Q: How can a binder grip a mostly helical surface where aromatic rings, which favor burial, lie among hydroxyls and acids that need water or polar partners? That is the problem posed by this antitoxin VbhA domain-containing protein from Actinomycetes.

The target sequence is MTDPMTTRFDIEQRWPELFDGLTETQRWSVAQSLAAAWHEGWEPNRADVANLTEYAGGRIDHAEYIRRSDASSKGTRGSAR

The starting nanobody is QVQLQESGGGLVQPGGSLRLSCAASGFTFSNYWMSWVRQAPGEGREWVSDIFPDPSITFYADSVKGRFTIARDNVKNTLYLLMDSLKSDDTAVYYCARQSGIGLGTRPGISHWGQGTQVTVSS

A model of the two together, with the target as the first chain:
Amino acid sequence: MTDPMTTRFDIEQRWPELFDGLTETQRWSVAQSLAAAWHEGWEPNRADVANLTEYAGGRIDHAEYIRRSDASSKGTRGSAR
Amino acid sequence: QVQLQESGGGLVQPGGSLRLSCAASGFTFSNYWMSWVRQAPGEGREWVSDIFPDPSITFYADSVKGRFTIARDNVKNTLYLLMDSLKSDDTAVYYCARQSGIGLGTRPGISHWGQGTQVTVSS
Repeated sequence: MTDPMTTRFDIEQRWPELFDGLTETQRWSVAQSLAAAWHEGWEPNRADVANLTEYAGGRIDHAEYIRRSDASSKGTRGSAR
Repeated sequence: QVQLQESGGGLVQPGGSLRLSCAASGFTFSNYWMSWVRQAPGEGREWVSDIFPDPSITFYADSVKGRFTIARDNVKNTLYLLMDSLKSDDTAVYYCARQSGIGLGTRPGISHWGQGTQVTVSS
């Protein structure tokens, strides 16, 4: 069995379109932040990744990032399917 | 085990400058995006600035843009806030914060806070 941790957390391969338009440094910073969250128990999902890529890329401001993050945290209530 | 220790606050005249520092330990500092947040007397906490693991990726609240500079030293595990052109409205306790930013079944946001450092701008 190969090392599933290495292949399991390749977040840029899960939703590669969400990283479109980011610079290499922006991609790296997003991936580092998501890896840190994953090590703390975050379950990878498209909405959270989209939210962070848009903030790191400067496409949304901090208030909008927080608003979307709060909605995502409550997504089990609102069905973020 | 996560520890954040702010320093560098003080009393300053309007137009003055301060540099705040935050010493981080107990985690891999270079992997985390970090924030400064402040709280004025009798008010809620106000986001000031973010910096990502790449120090060139920074964001500022409109109220401080052009006057404050966030920086980090990933070798010394230290976060900085360089504050210029200080105004009485900048009077607050300033907190260093480690961002989780991701909803882990709880509210997204800051996972850990420092004790804060007082900045007082006396006019």

A: It has to match both shape and chemistry. Every structure and binding effect discussed here is computed, not measured. Each round makes one replacement in the parent, the best nanobody so far. Numbering runs sequentially along each chain, without an antibody scheme.

Q: The first round puts glutamate in place of Asp50 in binding loop CDR2. The aspartate packs against and hydrogen-bonds to target Tyr55. What happens?

A: The modelled interaction gets much weaker, and no reliable pose emerges. Since the charge is unchanged, the extra methylene probably pushes the carboxylate out of position. Asp50 stays.

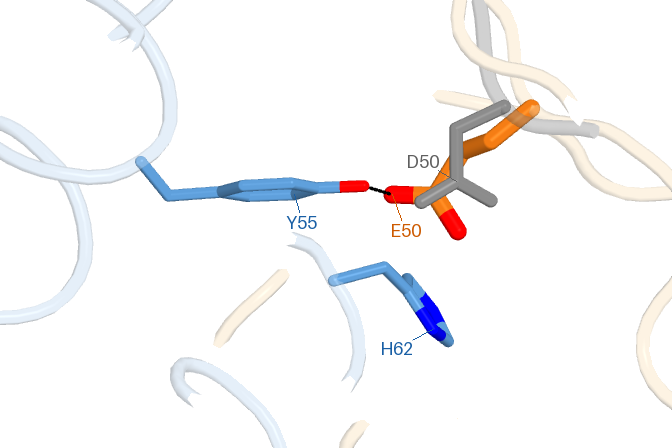
Glutamate (orange) in place of Asp50 (gray), with target Tyr55 and His62 (blue). Each close-up shows one of several predicted models, with close polar atoms joined by dashes; some don't hold up in repeat predictions, and the text doesn't count them.

Q: What about glycine in place of Ile102, which rests against target Ala37, Trp42 and Asp48 from CDR3?

A: That design ranks higher and becomes the parent. Glycine only grazes target Leu34, Trp42, Asp48 and Tyr65, so removing the branched side chain may let the loop settle better.

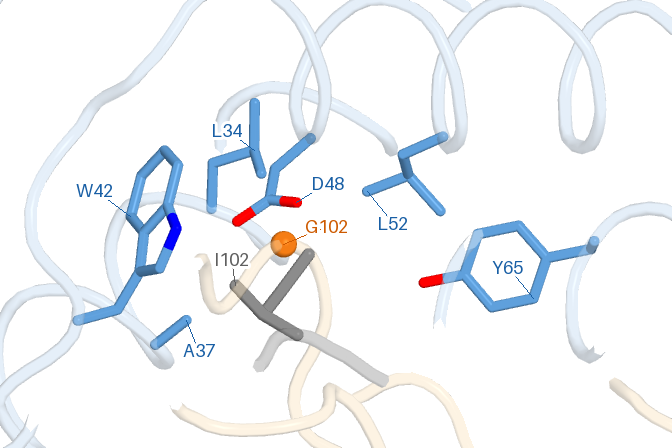
Glycine in place of Ile102, with target Leu34, Ala37, Trp42 and Asp48.

Q: CDR2's Asp54 touches target Thr25 and Trp28 and has a backbone hydrogen bond to Ser29. How does alanine fare in its place?

A: The predicted effect is positive, and alanine is carried forward. The Trp28 contact and backbone bond persist, while binder Ile57 now reaches Thr25. A small nonpolar group may suit the tryptophan's surroundings better than a charge.

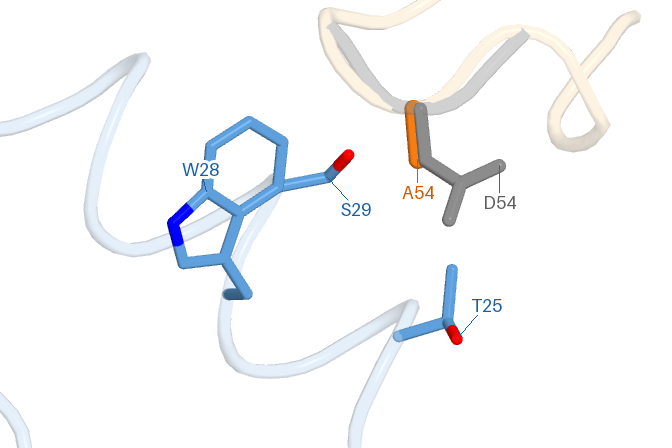
Alanine in place of Asp54, with target Thr25, Trp28 and Ser29.

Q: And glutamate in place of Arg107, a CDR3 residue lying against target Ile66?

A: The ranking hardly moves, so the parent stands. Glutamate finds no lasting partner, which suggests that the arginine's contact contributes little.

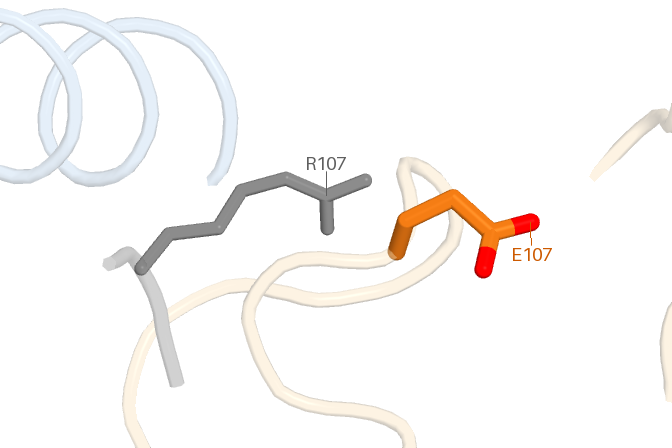
Glutamate in place of Arg107, with the old binder overlaid on the new pose.

Q: In this parent, Trp33 of CDR1 meets target Leu52 and Tyr65. What does isoleucine do in its place?

A: It is predicted to strengthen binding and joins the parent. Isoleucine sits against target Ser33. Binder Trp47 and Gln99 gain hydrogen bonds to target His62 and Tyr65 respectively, although binder Phe59 leaves target Gly58. The smaller side chain may give its neighbors room to form those bonds.

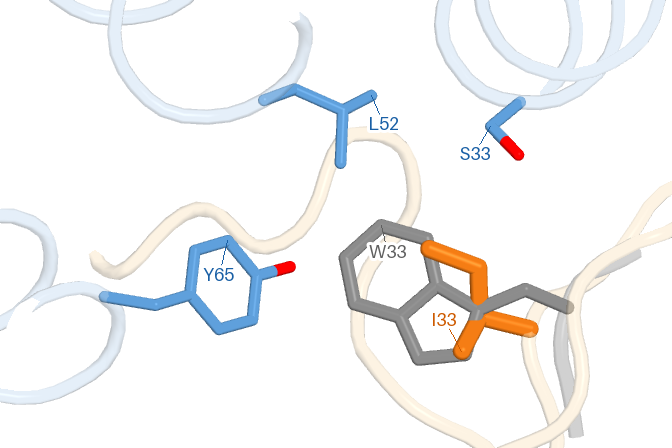
Isoleucine in place of Trp33, with target Ser33, Leu52 and Tyr65.

Q: CDR3's Leu104 now lies against target Trp42 and Asp48. What comes of phenylalanine in its place?

A: Predicted binding is about the same, and leucine stays. The ring keeps both contacts and adds target Leu34 and Ala37, but binder Gly103 loses its backbone hydrogen bond to target Ser69. Gain and loss may cancel.

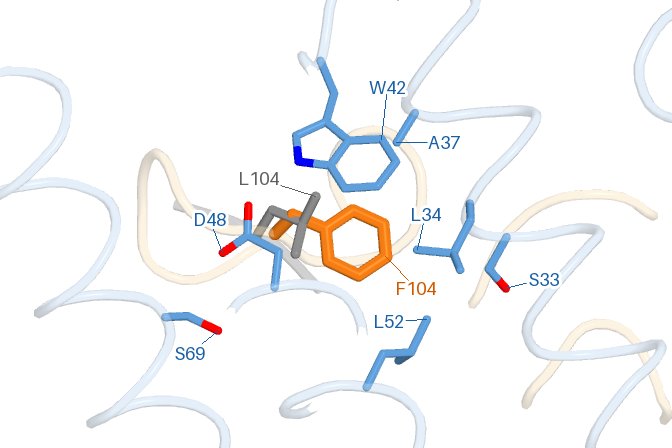
Phenylalanine in place of Leu104, with target Leu34, Ala37, Trp42 and Asp48.

Q: Glutamate in place of Arg107 comes up again, now with the arginine just brushing target Glu40. What is the result?

A: Again the predicted effect is neutral, and arginine remains. Glutamate merely skims target Arg77, so the position seems peripheral in this parent.

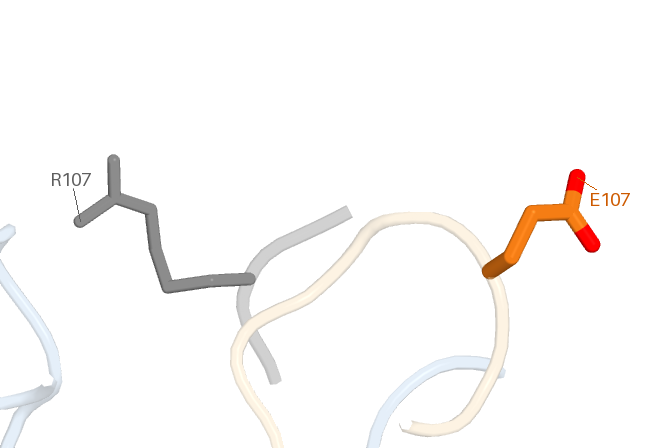
Glutamate in place of Arg107, with the parent superimposed on the new pose.

Q: What about phenylalanine in place of Gln99, the CDR3 residue hydrogen-bonded to target Tyr65?

A: It ranks about level and is not kept. The ring packs against target Tyr55 and Tyr65, while target His62 trades its hydrogen bond with binder Trp47 for one with Asp50. Aromatic packing may make up for glutamine's lost bond.

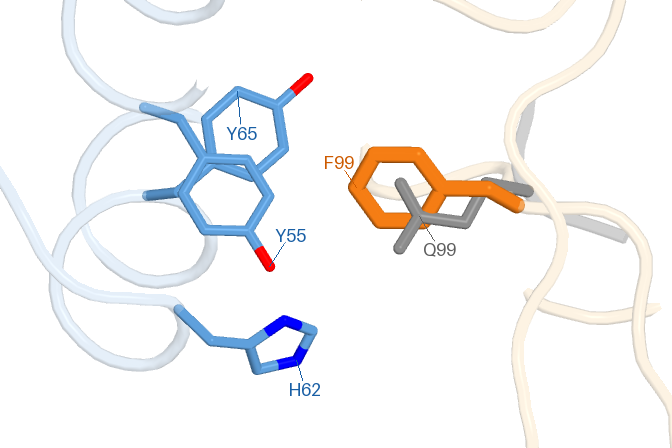
Phenylalanine in place of Gln99, with target Tyr55, His62 and Tyr65.

Q: Phe52 in CDR2 contacts target Ser29, Leu52, Tyr55 and Ala56. What happens with serine in its place?

A: The nanobody is far less likely to bind, by the model, so phenylalanine stays. There is no trustworthy pose to inspect, but serine is presumably too small and polar to cover this largely nonpolar patch.

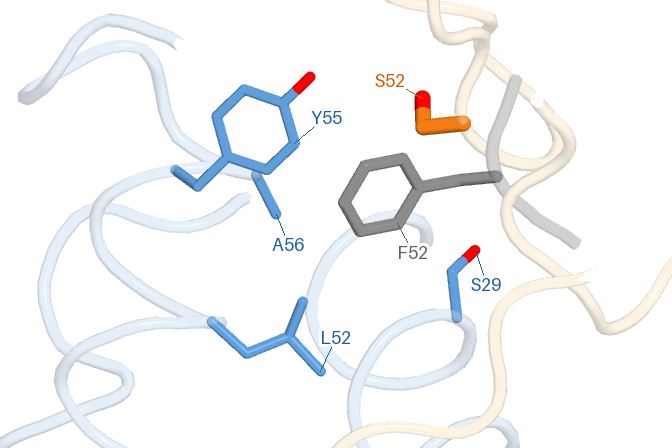
Serine in place of Phe52, with target Ser29, Leu52, Tyr55 and Ala56.

Q: And asparagine in place of Gly102, which now lightly touches target Ser33, Leu52 and Tyr65?

A: The modelled interaction holds steady, and glycine is retained. Asparagine makes no consistent contact. The earlier gain therefore seems to come from removing isoleucine more than from anything unique to glycine.

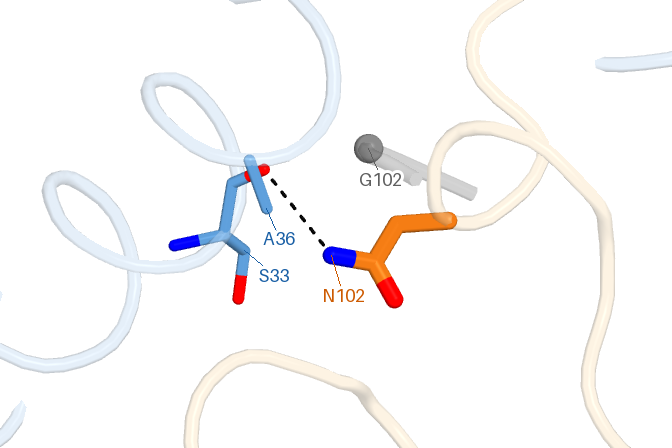
Asparagine in place of Gly102, old binder overlaid on the new pose, with target Ser33 and Ala36.

Q: How does glutamate do in place of Gln99, given the glutamine's hydrogen bond to target Tyr65?

A: Little changes in the ranking, so the parent continues. Glutamate only brushes Tyr65, and binder Leu104 loses contact with target Asp48. The glutamine's bond appears dispensable.

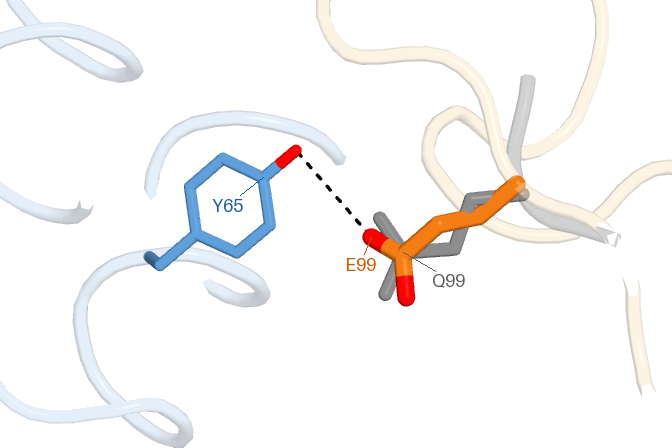
Glutamate in place of Gln99, with target Tyr65.

Q: Arg98 in CDR3 forms a salt bridge with target Glu40. What follows from glutamate in its place?

A: Predicted binding is roughly unchanged, and arginine stays. Yet two negative charges now sit close together, and binder Gln99 loses its bond to target Tyr65. The contacts do not explain this tolerance.

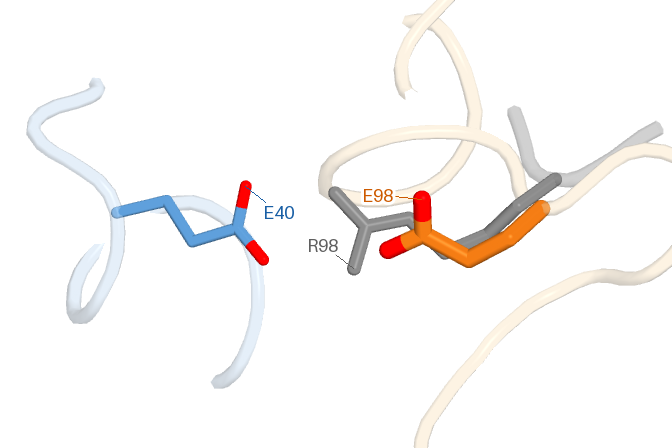
Glutamate in place of Arg98, with target Glu40.

Q: What about lysine in place of Leu104, the CDR3 neighbor of target Trp42 and Asp48?

A: It ranks alongside the parent and is not adopted. The pose shifts, leaving lysine just grazing target Gly41. Binder Gly103 loses its bond to target Ser69, but binder Arg107 meets target Ser73 and forms a salt bridge with Asp70, perhaps compensating.

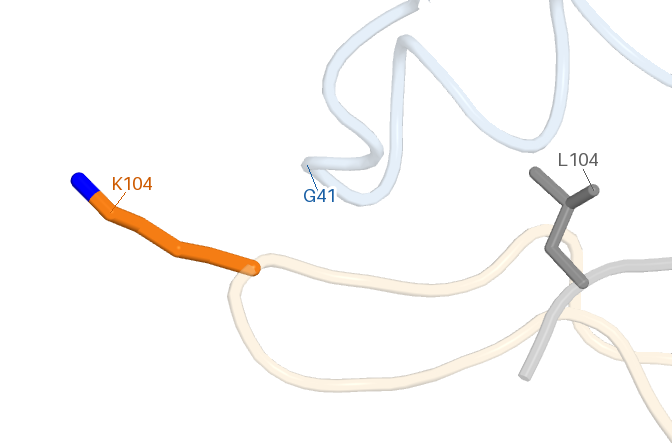
Lysine in place of Leu104, old binder overlaid on the new pose, with target Gly41.

Q: CDR2's Ile57 leans on target Thr25 and Gln26. How does serine fare in its place?

A: The predicted effect is strongly negative, so isoleucine remains. Serine holds no stable contact, and binder Asn31 loses its hydrogen bond to target Gln32. Isoleucine's bulk probably braces the loop against this helix.

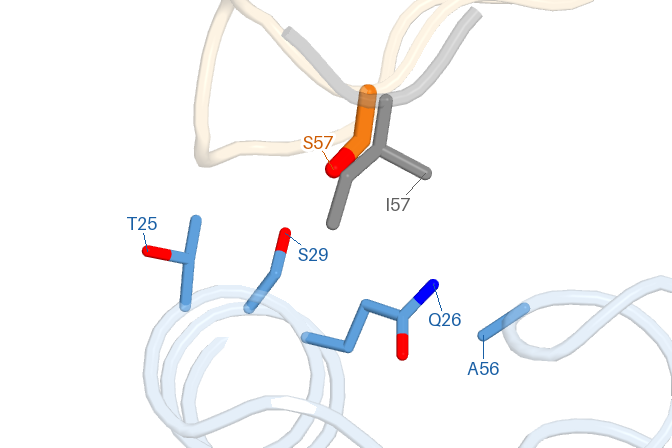
Serine in place of Ile57, with target Thr25, Gln26, Ser29 and Ala56.

Q: And histidine in place of Gly103 in CDR3, whose backbone hydrogen-bonds to target Tyr65 and Ser69?

A: The model sees little difference, and glycine is kept. Histidine has no persistent contact with the target, so the contacts leave it unclear why losing those bonds costs so little.

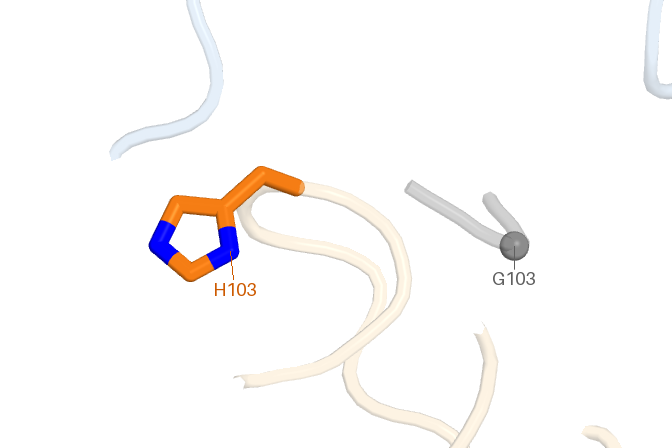
Histidine in place of Gly103, with the old binder overlaid on the new pose.

Q: Phe59 in CDR2 rests on target Tyr55 and Ala56. What does lysine do in its place?

A: The modelled interaction is about as strong, and phenylalanine stays. In a shifted pose, lysine touches both residues and hydrogen-bonds to their backbone, while binder Leu104 leaves target Asp48. Its hydrocarbon stem and amine tip may together stand in for the ring.

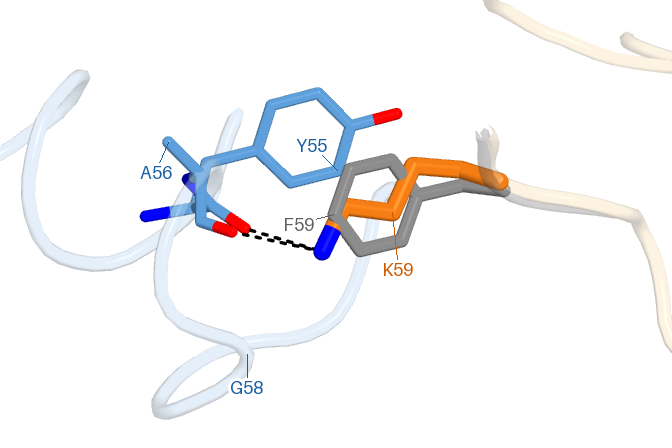
Lysine in place of Phe59, with target Tyr55, Ala56 and Gly58.

Q: Which design is best overall?

A: The one with isoleucine in place of Trp33, alanine in place of Asp54 and glycine in place of Ile102. It ranks far higher than the start, and its interface is predicted with confidence.

Its sequence is QVQLQESGGGLVQPGGSLRLSCAASGFTFSNYIMSWVRQAPGEGREWVSDIFPAPSITFYADSVKGRFTIARDNVKNTLYLLMDSLKSDDTAVYYCARQSGGGLGTRPGISHWGQGTQVTVSS

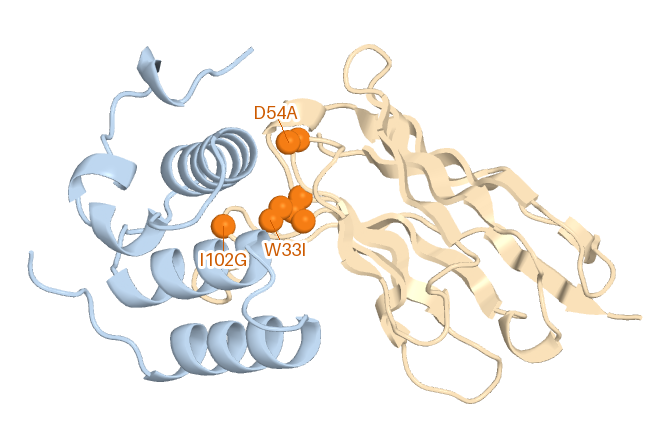
The final complex, with the target pale blue, the binder pale orange and the replaced side chains as orange spheres.

Q: What does this target want from a binder?

A: The predictions favor an interface anchored by CDR2: a short acid at 50 for target Tyr55, an aromatic ring at 52 over target Leu52, Tyr55 and Ala56, and a bulky nonpolar side chain at 57 against target Thr25 and Gln26. Lengthening that acid or shrinking either nonpolar residue to serine is predicted to weaken binding sharply, though each lesson rests on a single replacement.

Around those anchors, the predictions favor less bulk: isoleucine over tryptophan at 33, alanine over aspartate at 54, and glycine or asparagine over isoleucine at 102. Binder positions 59, 98, 99, 103, 104 and 107 tolerate the replacements tried without improving, so an added contact there is not enough reason to expect stronger binding.